The target is the negative transcriptional regulator-copper transport operon protein from Gammaproteobacteria; the sequence shown may be one domain of it.

Target sequence: MQLSEFELEVISLLWKLEESTAPELHKEIIKDKDVTYSTVKTIIDRLEKKAAIKRIKNYGRTIVYAPAVKQESLQKPMIKKFIEKVCAGNPRLLLNHLMEDEKLSDDDIAYLQSIINKRK

Starting binder, a 63-residue minibinder: SESEEERAERLAALFADLFFKLFRRLLRRELGDSVSDEEIEKAARIISRSFSRRFAEAILAAQ

Structure prediction before any mutation:
Amino acid sequence: MQLSEFELEVISLLWKLEESTAPELHKEIIKDKDVTYSTVKTIIDRLEKKAAIKRIKNYGRTIVYAPAVKQESLQKPMIKKFIEKVCAGNPRLLLNHLMEDEKLSDDDIAYLQSIINKRK
Amino acid sequence: SESEEERAERLAALFADLFFKLFRRLLRRELGDSVSDEEIEKAARIISRSFSRRFAEAILAAQ
């Protein structure tokens, strides 16, 4: 299952809320993003078509949606592929790449080195 | 009006918890009982922040 940036944002919000409606999701999203209700509804329809979310009940004419896939089941393969790309599938090499991260502070690097040095 | 950096941070936050759980498990496996749970969790938080950001940047670059 391949999701776009905005589809990931919407389903992640739904994982947090557990269940919601299109108007409620739109209200939450516009706190951070300038998007129309129509745009949000299009993303919801795409997620439903991909079987990422499902309809669980109605409040009158308003459809209530819930996630149809677990967060880990969707996200874990994406993360695994990324780690394989960056570290050639070797998780031990992950730490070597961290030492090159310019956004890590000297204190964070020293701490990671101290933990690694406890290895047997 | 949202910068690319802000987009990357927001997207990274969506994966940070799973990165944390994966790195915590990896570190426990590699380091064994020589490291406390608190030490493992602190290390995993540092690593997850770095890699979730890189992962988000990779997603955005591929879009």
């Amino acid at each position: 299952m391949q999701l776009s940036e905005f589809e990931l944002e919407v389903i992640s919000l739904l994982w947090k809320l557990e269940e919601s409606t299109a108007p409620e999701l739109h209200k939450e999203i516009i706190k951070d993003k300038d998007v129309t209700y129509s745009t949000v509804k299009t993303i919801i329809d795409r997620l439903e078509k991909k079987a990422a979310i499902k309809r669980i009940k109605n409040y009158g004419r308003t459809i209530v949606y819930a996630p149809a896939v677990k967060q880990e089941s969707l996200q874990k393969p994406m993360i695994k592929k990324f780690i394989e790309k960056v570290c050639a599938g070797n998780p031990r090499l992950l730490l070597n790449h961290l030492m090159e991260d310019e956004k890590l502070s000297d204190d964070d690097i020293a701490y990671l080195q101290s933990i690694i040095n406890k290895r047997k | 009006s949202e910068s690319e950096e802000e987009r990357a941070e927001r997207l990274a936050a969506l994966f940070a918890d799973l990165f944390f759980k994966l790195f915590r498990r990896l570190l426990r496996r590699e380091l064994g009982d020589s490291v406390s749970d608190e030490e493992i969790e602190k290390a995993a938080r540092i690593i997850s922040r770095s890699f979730s950001r890189r992962f988000a940047e990779a997603i955005l670059a591929a879009q």

Every structure and every binding call here is computed, and nothing has been measured.

The first mutant is p.Ala43Pro/p.Phe55Met, both in binder helix 2. Ala43 only grazes the target's Tyr111 and Leu112, while Phe55 packs against its Met78, Ile79 and Phe82. Taken together, the two mutations may well bind the target less tightly than the starting design, which stays the working design. Pro43 gains packing on Tyr111 and Ile115, and Met55 keeps all three of Phe55's neighbors. A likely reason is that flexible Met fills this greasy pocket less well than a flat aromatic ring, though Pro43 may share the blame.

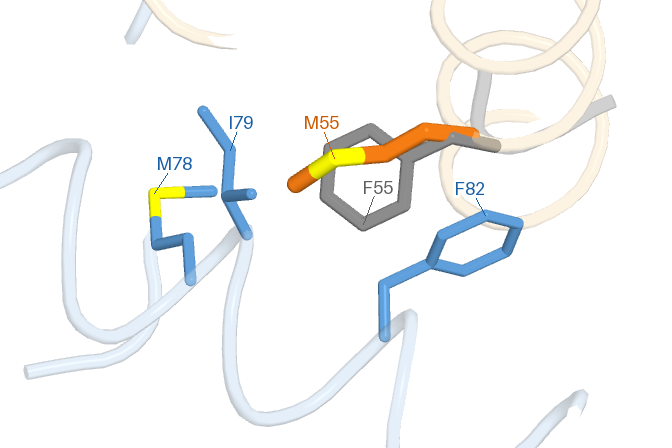
Close-up of p.Phe55Met, with the old side chain in gray, the new one in orange and target residues Met78, Ile79 and Phe82 in blue. Each close-up shows one of several predicted models, with close polar atoms joined by dashes; some don't hold up in repeat predictions, and the text doesn't count them.

Next comes p.Leu22Ile/p.Phe23Ala in helix 1. Leu22 packs on the target's Ile79 and Phe23 on its Leu94. When the pair is introduced, the modelled complex with the target is weaker, and the working design is unchanged. Ile22 still packs on Ile79, but Ala23 has no lasting contact. The loss probably reflects the missing bulk at position 23.

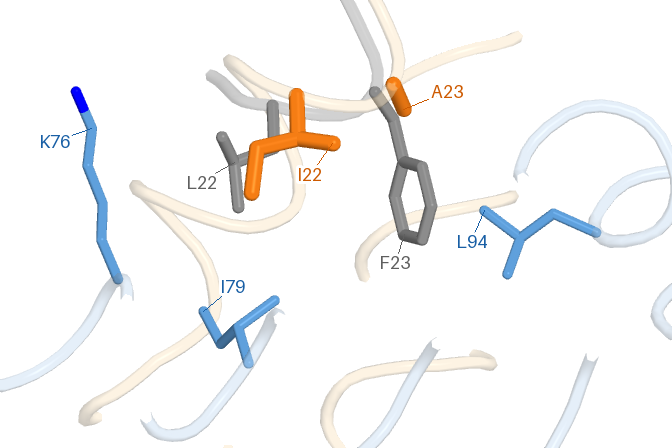
Close-up of p.Leu22Ile/p.Phe23Ala beside target residues Lys76, Ile79 and Leu94.

The mutant p.Phe23Tyr/p.Leu26Asn returns to Phe23 and its packing on target Leu94, and adds Leu26, which makes no steady contact with the target. In this model, the pair appears to leave the binder worse at binding the target, so neither mutation is kept. Tyr23 packs on both Ile83 and Leu94, and binder Glu30 gains a salt bridge with target Arg119. Asn26 still touches nothing. The added contacts don't explain the loss; one possibility is that Tyr's hydroxyl is poorly suited to greasy surroundings.

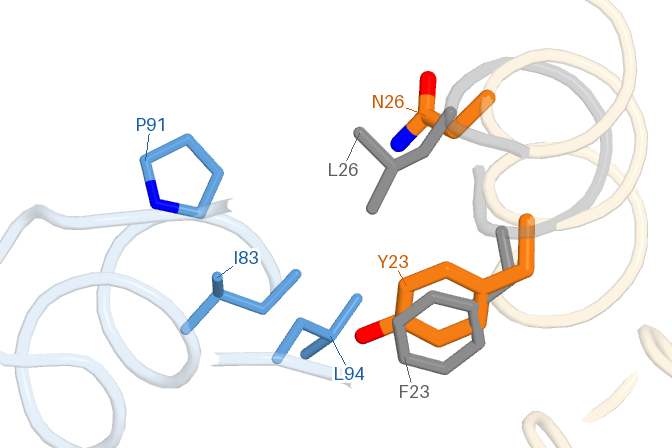
Close-up of p.Phe23Tyr/p.Leu26Asn beside target residues Ile83, Pro91 and Leu94.

In p.Phe19Trp/p.Leu26Ile, Phe19 of helix 1 starts out packed on the target's Ile79 and Phe82, and Leu26 is again without a contact. Variant p.Phe19Trp/p.Leu26Ile -> predicted affinity loss. The working design stands. Trp19 keeps Ile79 but trades Phe82 for Gln75, and neighboring Phe15 loses its own packing on Ile79. Trp is larger than Phe, so crowding is a plausible cause. Ile26 makes no contact either.

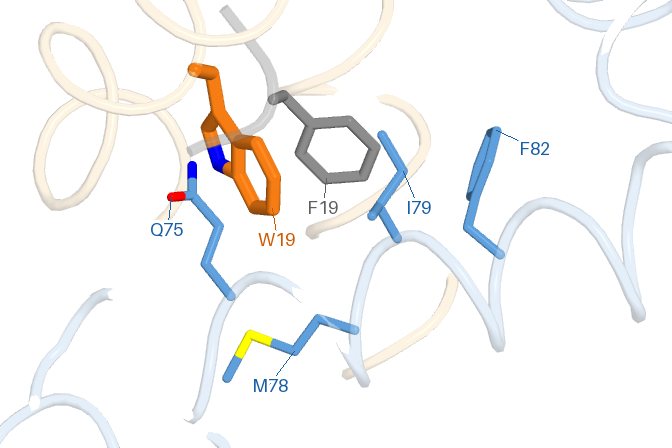
Close-up of p.Phe19Trp beside target residues Gln75, Met78, Ile79 and Phe82.

The mutant p.Leu14Ile/p.Phe51Leu changes one residue in each helix. Leu14 packs on the target's Leu8, Glu9 and Ser12, and its backbone hydrogen-bonds to Gln75; Phe51 packs on Leu94 and Leu98. Here is the call for the pair: predicted binding is flat, and the working design stays as it is. Both new residues keep every one of these contacts, which fits swapping one greasy side chain for another.

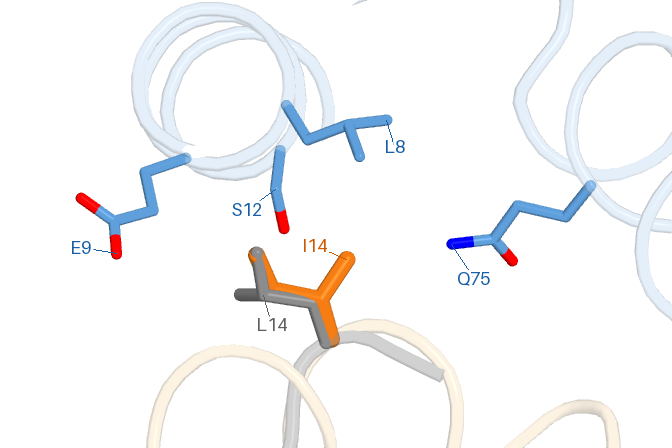
Close-up of p.Leu14Ile beside target residues Leu8, Glu9, Ser12 and Gln75.

Three mutations come together in p.Leu11Ile/p.Leu31Val/p.Leu60Phe. Leu11 packs on target Glu5 and Leu8, Leu31 on Ile115 and Arg119, and Leu60, near the end of helix 2, on Glu5. This triple variant may well bind the target less tightly than the working design, which is retained. Ile11 gives up Leu8, Val31 holds both its neighbors, and Phe60 spreads over Ser4, Glu5, Leu8 and Met78. The wider reach of Phe60 evidently doesn't compensate; the smaller Val31 may fill its site less fully.

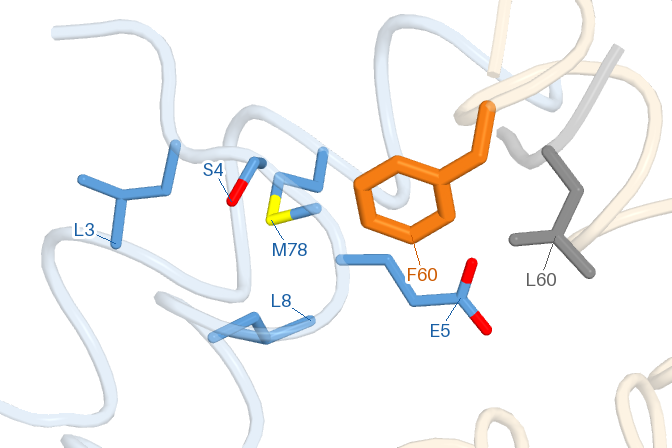
Close-up of p.Leu60Phe beside target residues Leu3, Ser4, Glu5, Leu8 and Met78.

Both mutations of p.Lys42Phe/p.Ser50Asn sit in helix 2. Lys42 packs on target Tyr111; Ser50 hydrogen-bonds to Asp101 and packs on Leu104. When the two are introduced, the complex with the target is predicted to be much weaker, and they are dropped. The model can't place either new side chain reliably, so there are no contacts to interpret. Phe42 does remove a positive charge and add an exposed greasy ring, which may contribute.

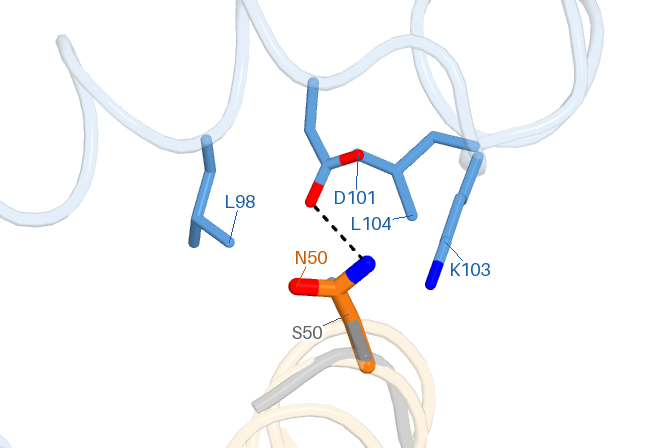
Close-up of p.Ser50Asn beside target residues Leu98, Asp101, Lys103 and Leu104.

With p.Arg10Lys/p.Phe51Leu, Arg10 in helix 1 begins in a salt bridge with the target's Glu9, uncomfortably near the like charge of its Lys33, while Phe51 packs on Leu94 and Leu98. In this model, the pair appears to leave the binder better at binding the target, so Lys10 and Leu51 enter the working design. Lys10 pairs with target Asp32 instead, and Leu51 keeps both its neighbors. Elsewhere, the binder's own Glu9 bridges to target Lys103 and its Glu30 to Arg119, while Ile47 loses Leu98. The extra charge pairing is a likely source of the gain.

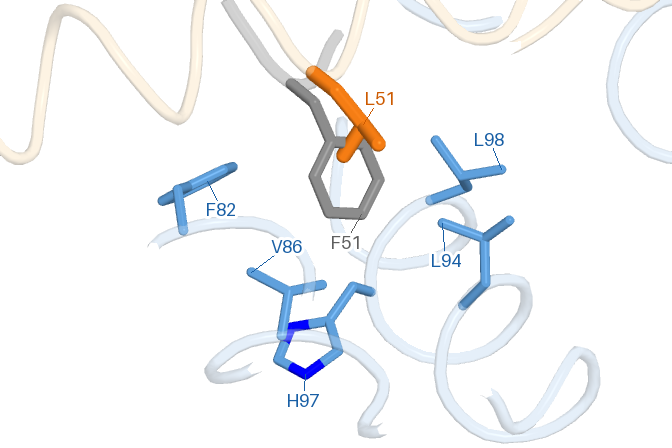
Close-up of p.Phe51Leu beside target residues Phe82, Val86, Leu94, His97 and Leu98.

The mutant p.Glu30Asp/p.Leu31Val works at the end of helix 1, where Glu30 has its salt bridge with target Arg119 and Leu31 packs on the same arginine. Variant p.Glu30Asp/p.Leu31Val -> predicted affinity loss. The working design is kept. Asp30 has only a backbone-to-backbone hydrogen bond with Lys120, while Val31 packs on Ile115, Lys118 and Arg119. Asp is shorter than Glu, so the lost salt bridge may matter here.

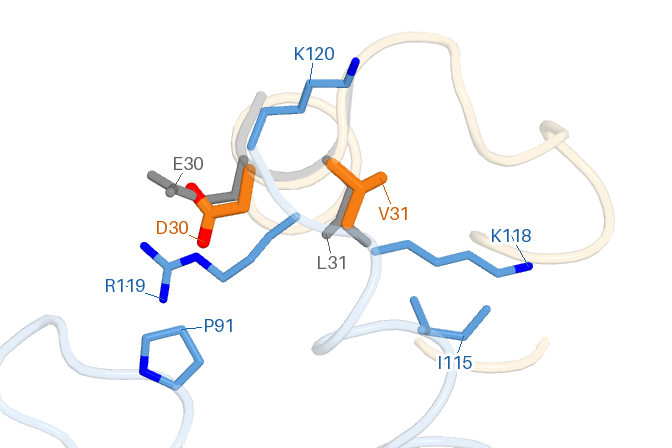
Close-up of p.Leu31Val/p.Glu30Asp beside target residues Pro91, Ile115, Lys118, Arg119 and Lys120.

In p.Leu18Phe/p.Ser50Asn, Leu18 of helix 1 packs on the target's Glu72, Gln75, Lys76 and Ile79, and Ser50 has its hydrogen bond to Asp101 and packing on Leu104. Here is the call for the pair: predicted binding is down, and the working design remains. Phe18 loses Gln75. Asn50 keeps the hydrogen bond but swaps Leu104 for Leu98. The salt bridge from binder Glu9 to target Lys103 also goes, as does Leu22's packing on Ile79. A larger ring at position 18 may be pushing its surroundings out of place.

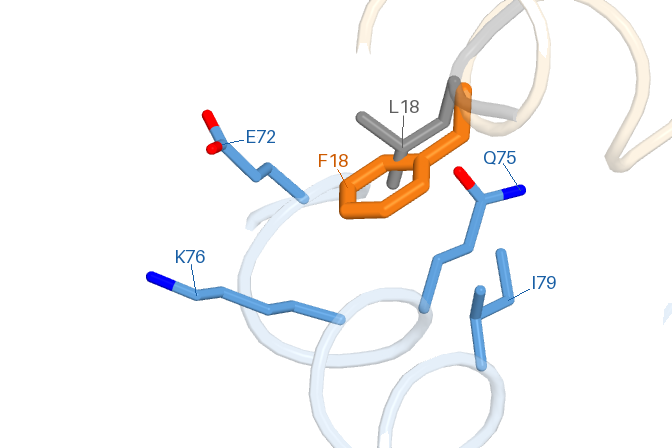
Close-up of p.Leu18Phe beside target residues Glu72, Gln75, Lys76 and Ile79.

All of p.Leu14Ile/p.Leu18Gly/p.Glu30Asp lies in helix 1. Leu14 packs on target Glu9 and Ser12 and has its backbone bond to Gln75; Leu18 has the broad packing just described, and Glu30 its bridge to Arg119. The triple variant may well bind the target more tightly than the working design, and all three mutations are carried forward. Yet Ile14 keeps only Ser12 and the backbone bond, Gly18 merely brushes Ile79, and Asp30 merely brushes Arg119. The contacts don't explain this gain, and nothing isolates which mutation brings it.

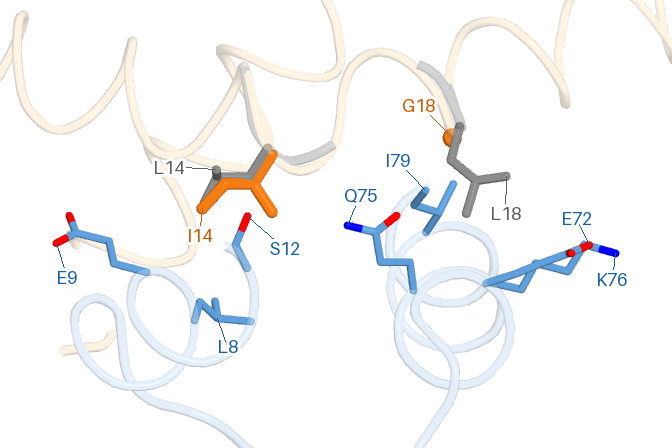
Close-up of p.Leu14Ile/p.Leu18Gly beside target residues Leu8, Glu9, Ser12, Glu72, Gln75, Lys76 and Ile79.

The mutant p.Lys10His/p.Ile14His puts two histidines in helix 1. Lys10 now only just reaches target Asp32, and Ile14 packs on Ser12 with its backbone bonded to Gln75. When the histidines are introduced, the complex with the target is predicted to be weaker, and the working design is unchanged. His10 touches nothing steadily; His14 keeps both of Ile14's contacts. A plausible reason is that a polar ring is less at home than a greasy side chain at position 14.

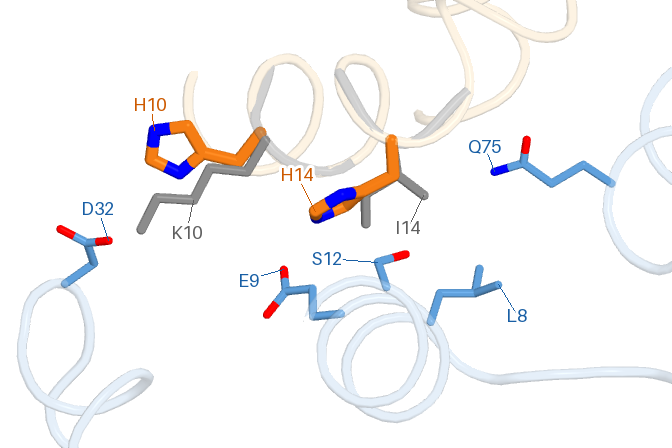
Close-up of p.Ile14His/p.Lys10His beside target residues Leu8, Glu9, Ser12, Asp32 and Gln75.

In p.Glu2Leu/p.Leu11Ile, Glu2 lies in the loop before helix 1 and skims the target's Asp32 and Lys33, while Leu11 packs on Leu8. In this model, the pair appears to leave the binder better at binding the target, and both mutations join the working design. Leu2 makes no steady contact, and Ile11 packs on Glu5 instead. Around them, Arg7 packs on Glu5, Ile14 regains Leu8, and Arg49 forms a salt bridge with Asp108. Removing Glu2's negative charge from near Asp32 may help.

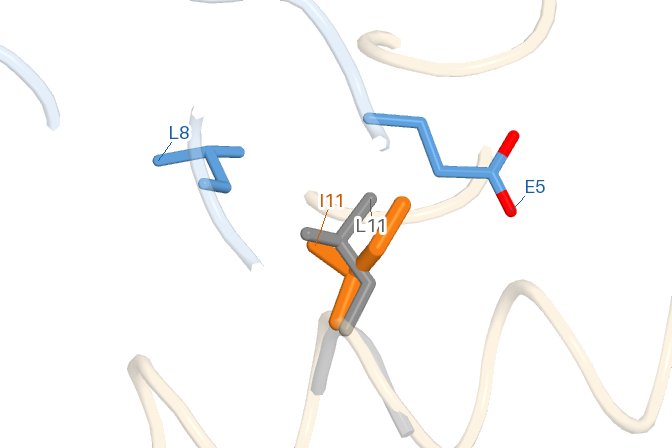
Close-up of p.Leu11Ile beside target residues Glu5 and Leu8.

For p.Ala13Gly/p.Arg54Gln/p.Ala58Glu, Ala13 in helix 1 has no steady target contact. In helix 2, Arg54 packs on the target's Phe82 and Ala58 lightly touches it. Variant p.Ala13Gly/p.Arg54Gln/p.Ala58Glu -> predicted affinity parity. The working design stays put. Gln54 moves to His97, packing and hydrogen-bonding there, while Glu58 packs on Phe82 and Lys85 and bridges to that lysine. Arg49 loses its bridge to Asp108, so one charge pair gained and one lost may roughly cancel.

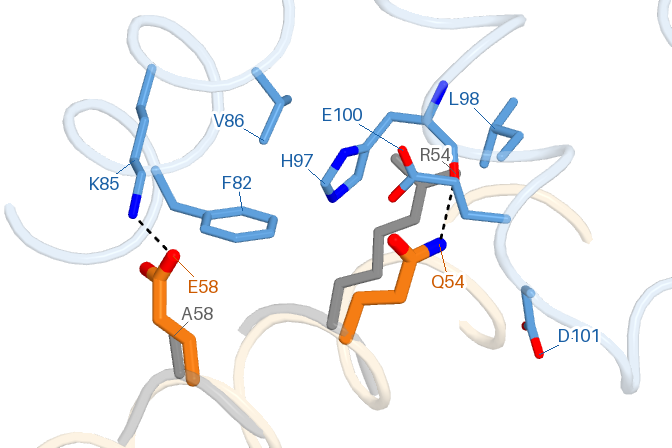
Close-up of p.Arg54Gln/p.Ala58Glu beside target residues Phe82, Lys85, Val86, His97, Leu98, Glu100 and Asp101.

The mutant p.Phe15Tyr/p.Ser34Gly/p.Arg53Lys spans both helices. Phe15 packs on target Leu8, Gln75, Met78 and Ile79, Ser34 on Lys118, and Arg53 on Lys103 despite their like charges. Here is the call for the trio: predicted binding is sharply down, and none is kept. Tyr15 loses Met78, Gly34 hardly meets Lys118, and Lys53 keeps the charge clash without the packing. The Arg49 bridge to Asp108 and Gln63's hydrogen bond to Glu5 also disappear. Tyr's polar hydroxyl in a greasy pocket is one likely contributor.

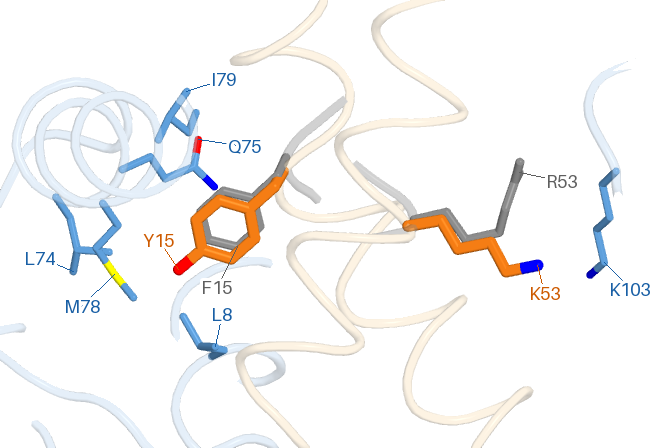
Close-up of p.Phe15Tyr/p.Arg53Lys beside target residues Leu8, Leu74, Gln75, Met78, Ile79 and Lys103.

With p.Ile14Ser/p.Leu31Pro/p.Arg54Gln, Ile14 packs on target Leu8 and Ser12 and has its backbone bond to Gln75, Leu31 packs on Ile115 and Arg119, and Arg54 on Phe82. The triple variant may well bind the target less tightly than the working design, which is retained. Ser14 hydrogen-bonds to Gln75 but loses its packing, Pro31 scarcely touches Arg119, and Gln54 hydrogen-bonds to His97. The lost greasy contact at positions 14 and 31 probably outweighs the new hydrogen bonds.

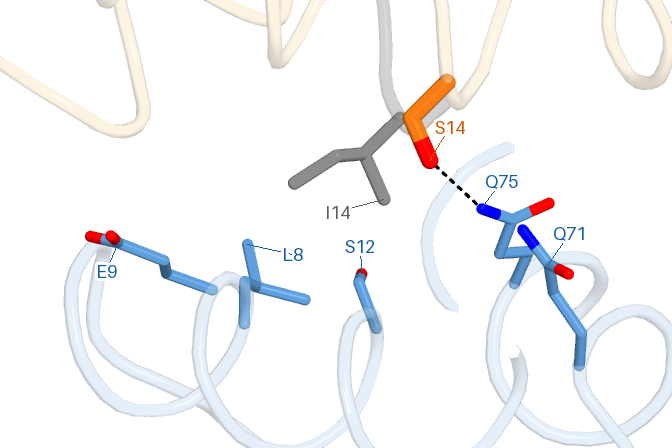
Close-up of p.Ile14Ser beside target residues Leu8, Glu9, Ser12, Gln71 and Gln75.

Finally, p.Leu22Trp/p.Leu26Met enlarges one helix 1 residue that lightly touches target Ile79 and Ile83, and alters another with no steady contact. When both are introduced, the complex with the target is predicted to be much weaker, and the working design stands. Trp22 packs on both isoleucines and Met26 reaches Pro91, but Gln63 loses its hydrogen bonds to Glu5. Trp's bulk may strain the fit between the chains.

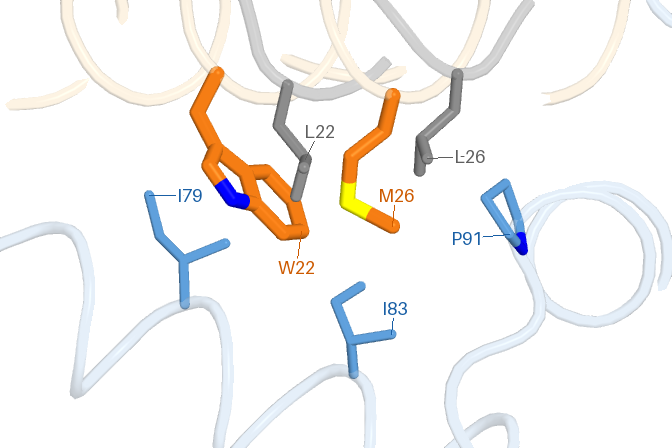
Close-up of p.Leu22Trp/p.Leu26Met beside target residues Ile79, Ile83 and Pro91.

The best design overall is therefore the one completed by p.Glu2Leu/p.Leu11Ile. It also carries Lys10, Ile14, Gly18, Asp30 and Leu51, and is predicted to bind far better than the start.

Final binder: SLSEEERAEKIAAIFADGFFKLFRRLLRRDLGDSVSDEEIEKAARIISRSLSRRFAEAILAAQ

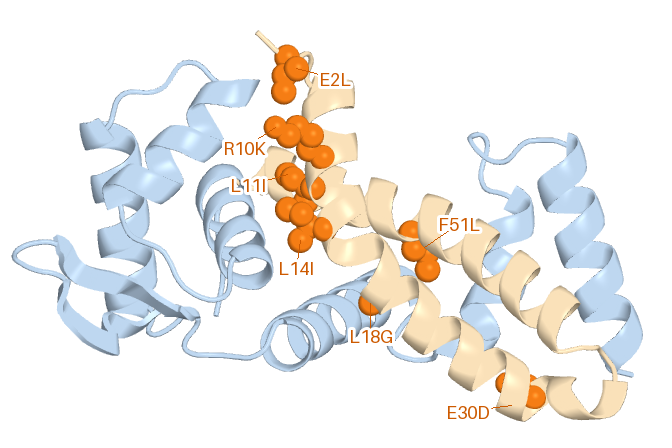
The whole final complex, with the target in pale blue, the binder in pale orange and the side chains that differ from the start as orange spheres.

The predictions favor a greasy core from both helices. Phe15, Phe19, Phe23 and Phe55 cover the target's Met78, Ile79, Phe82, Ile83 and Leu94, and every replacement tried at these positions sits in a weaker mutant, always with a partner mutation. Position 14 suits Leu or Ile, while His and Ser both coincide with losses. Position 51 accepts Leu against Leu94 and Leu98. Leu31 is best left alone: Val and Pro appear only in weaker mutants.

Position 18 tolerates Gly, while Phe there accompanies a loss. Trp at 19 or 22 is also worth avoiding. Ser50, which hydrogen-bonds to Asp101, looks preferable to Asn, which fares badly in two different pairings. Around the rim, charge should complement the target: Arg7 faces Glu5, Lys21 faces Glu72, Glu39 faces Lys118 and Arg49 faces Asp108. Lys at position 10 belongs to a favorable pair, and His there to an unfavorable one. Because every mutant combines mutations, these preferences are leads to test one at a time.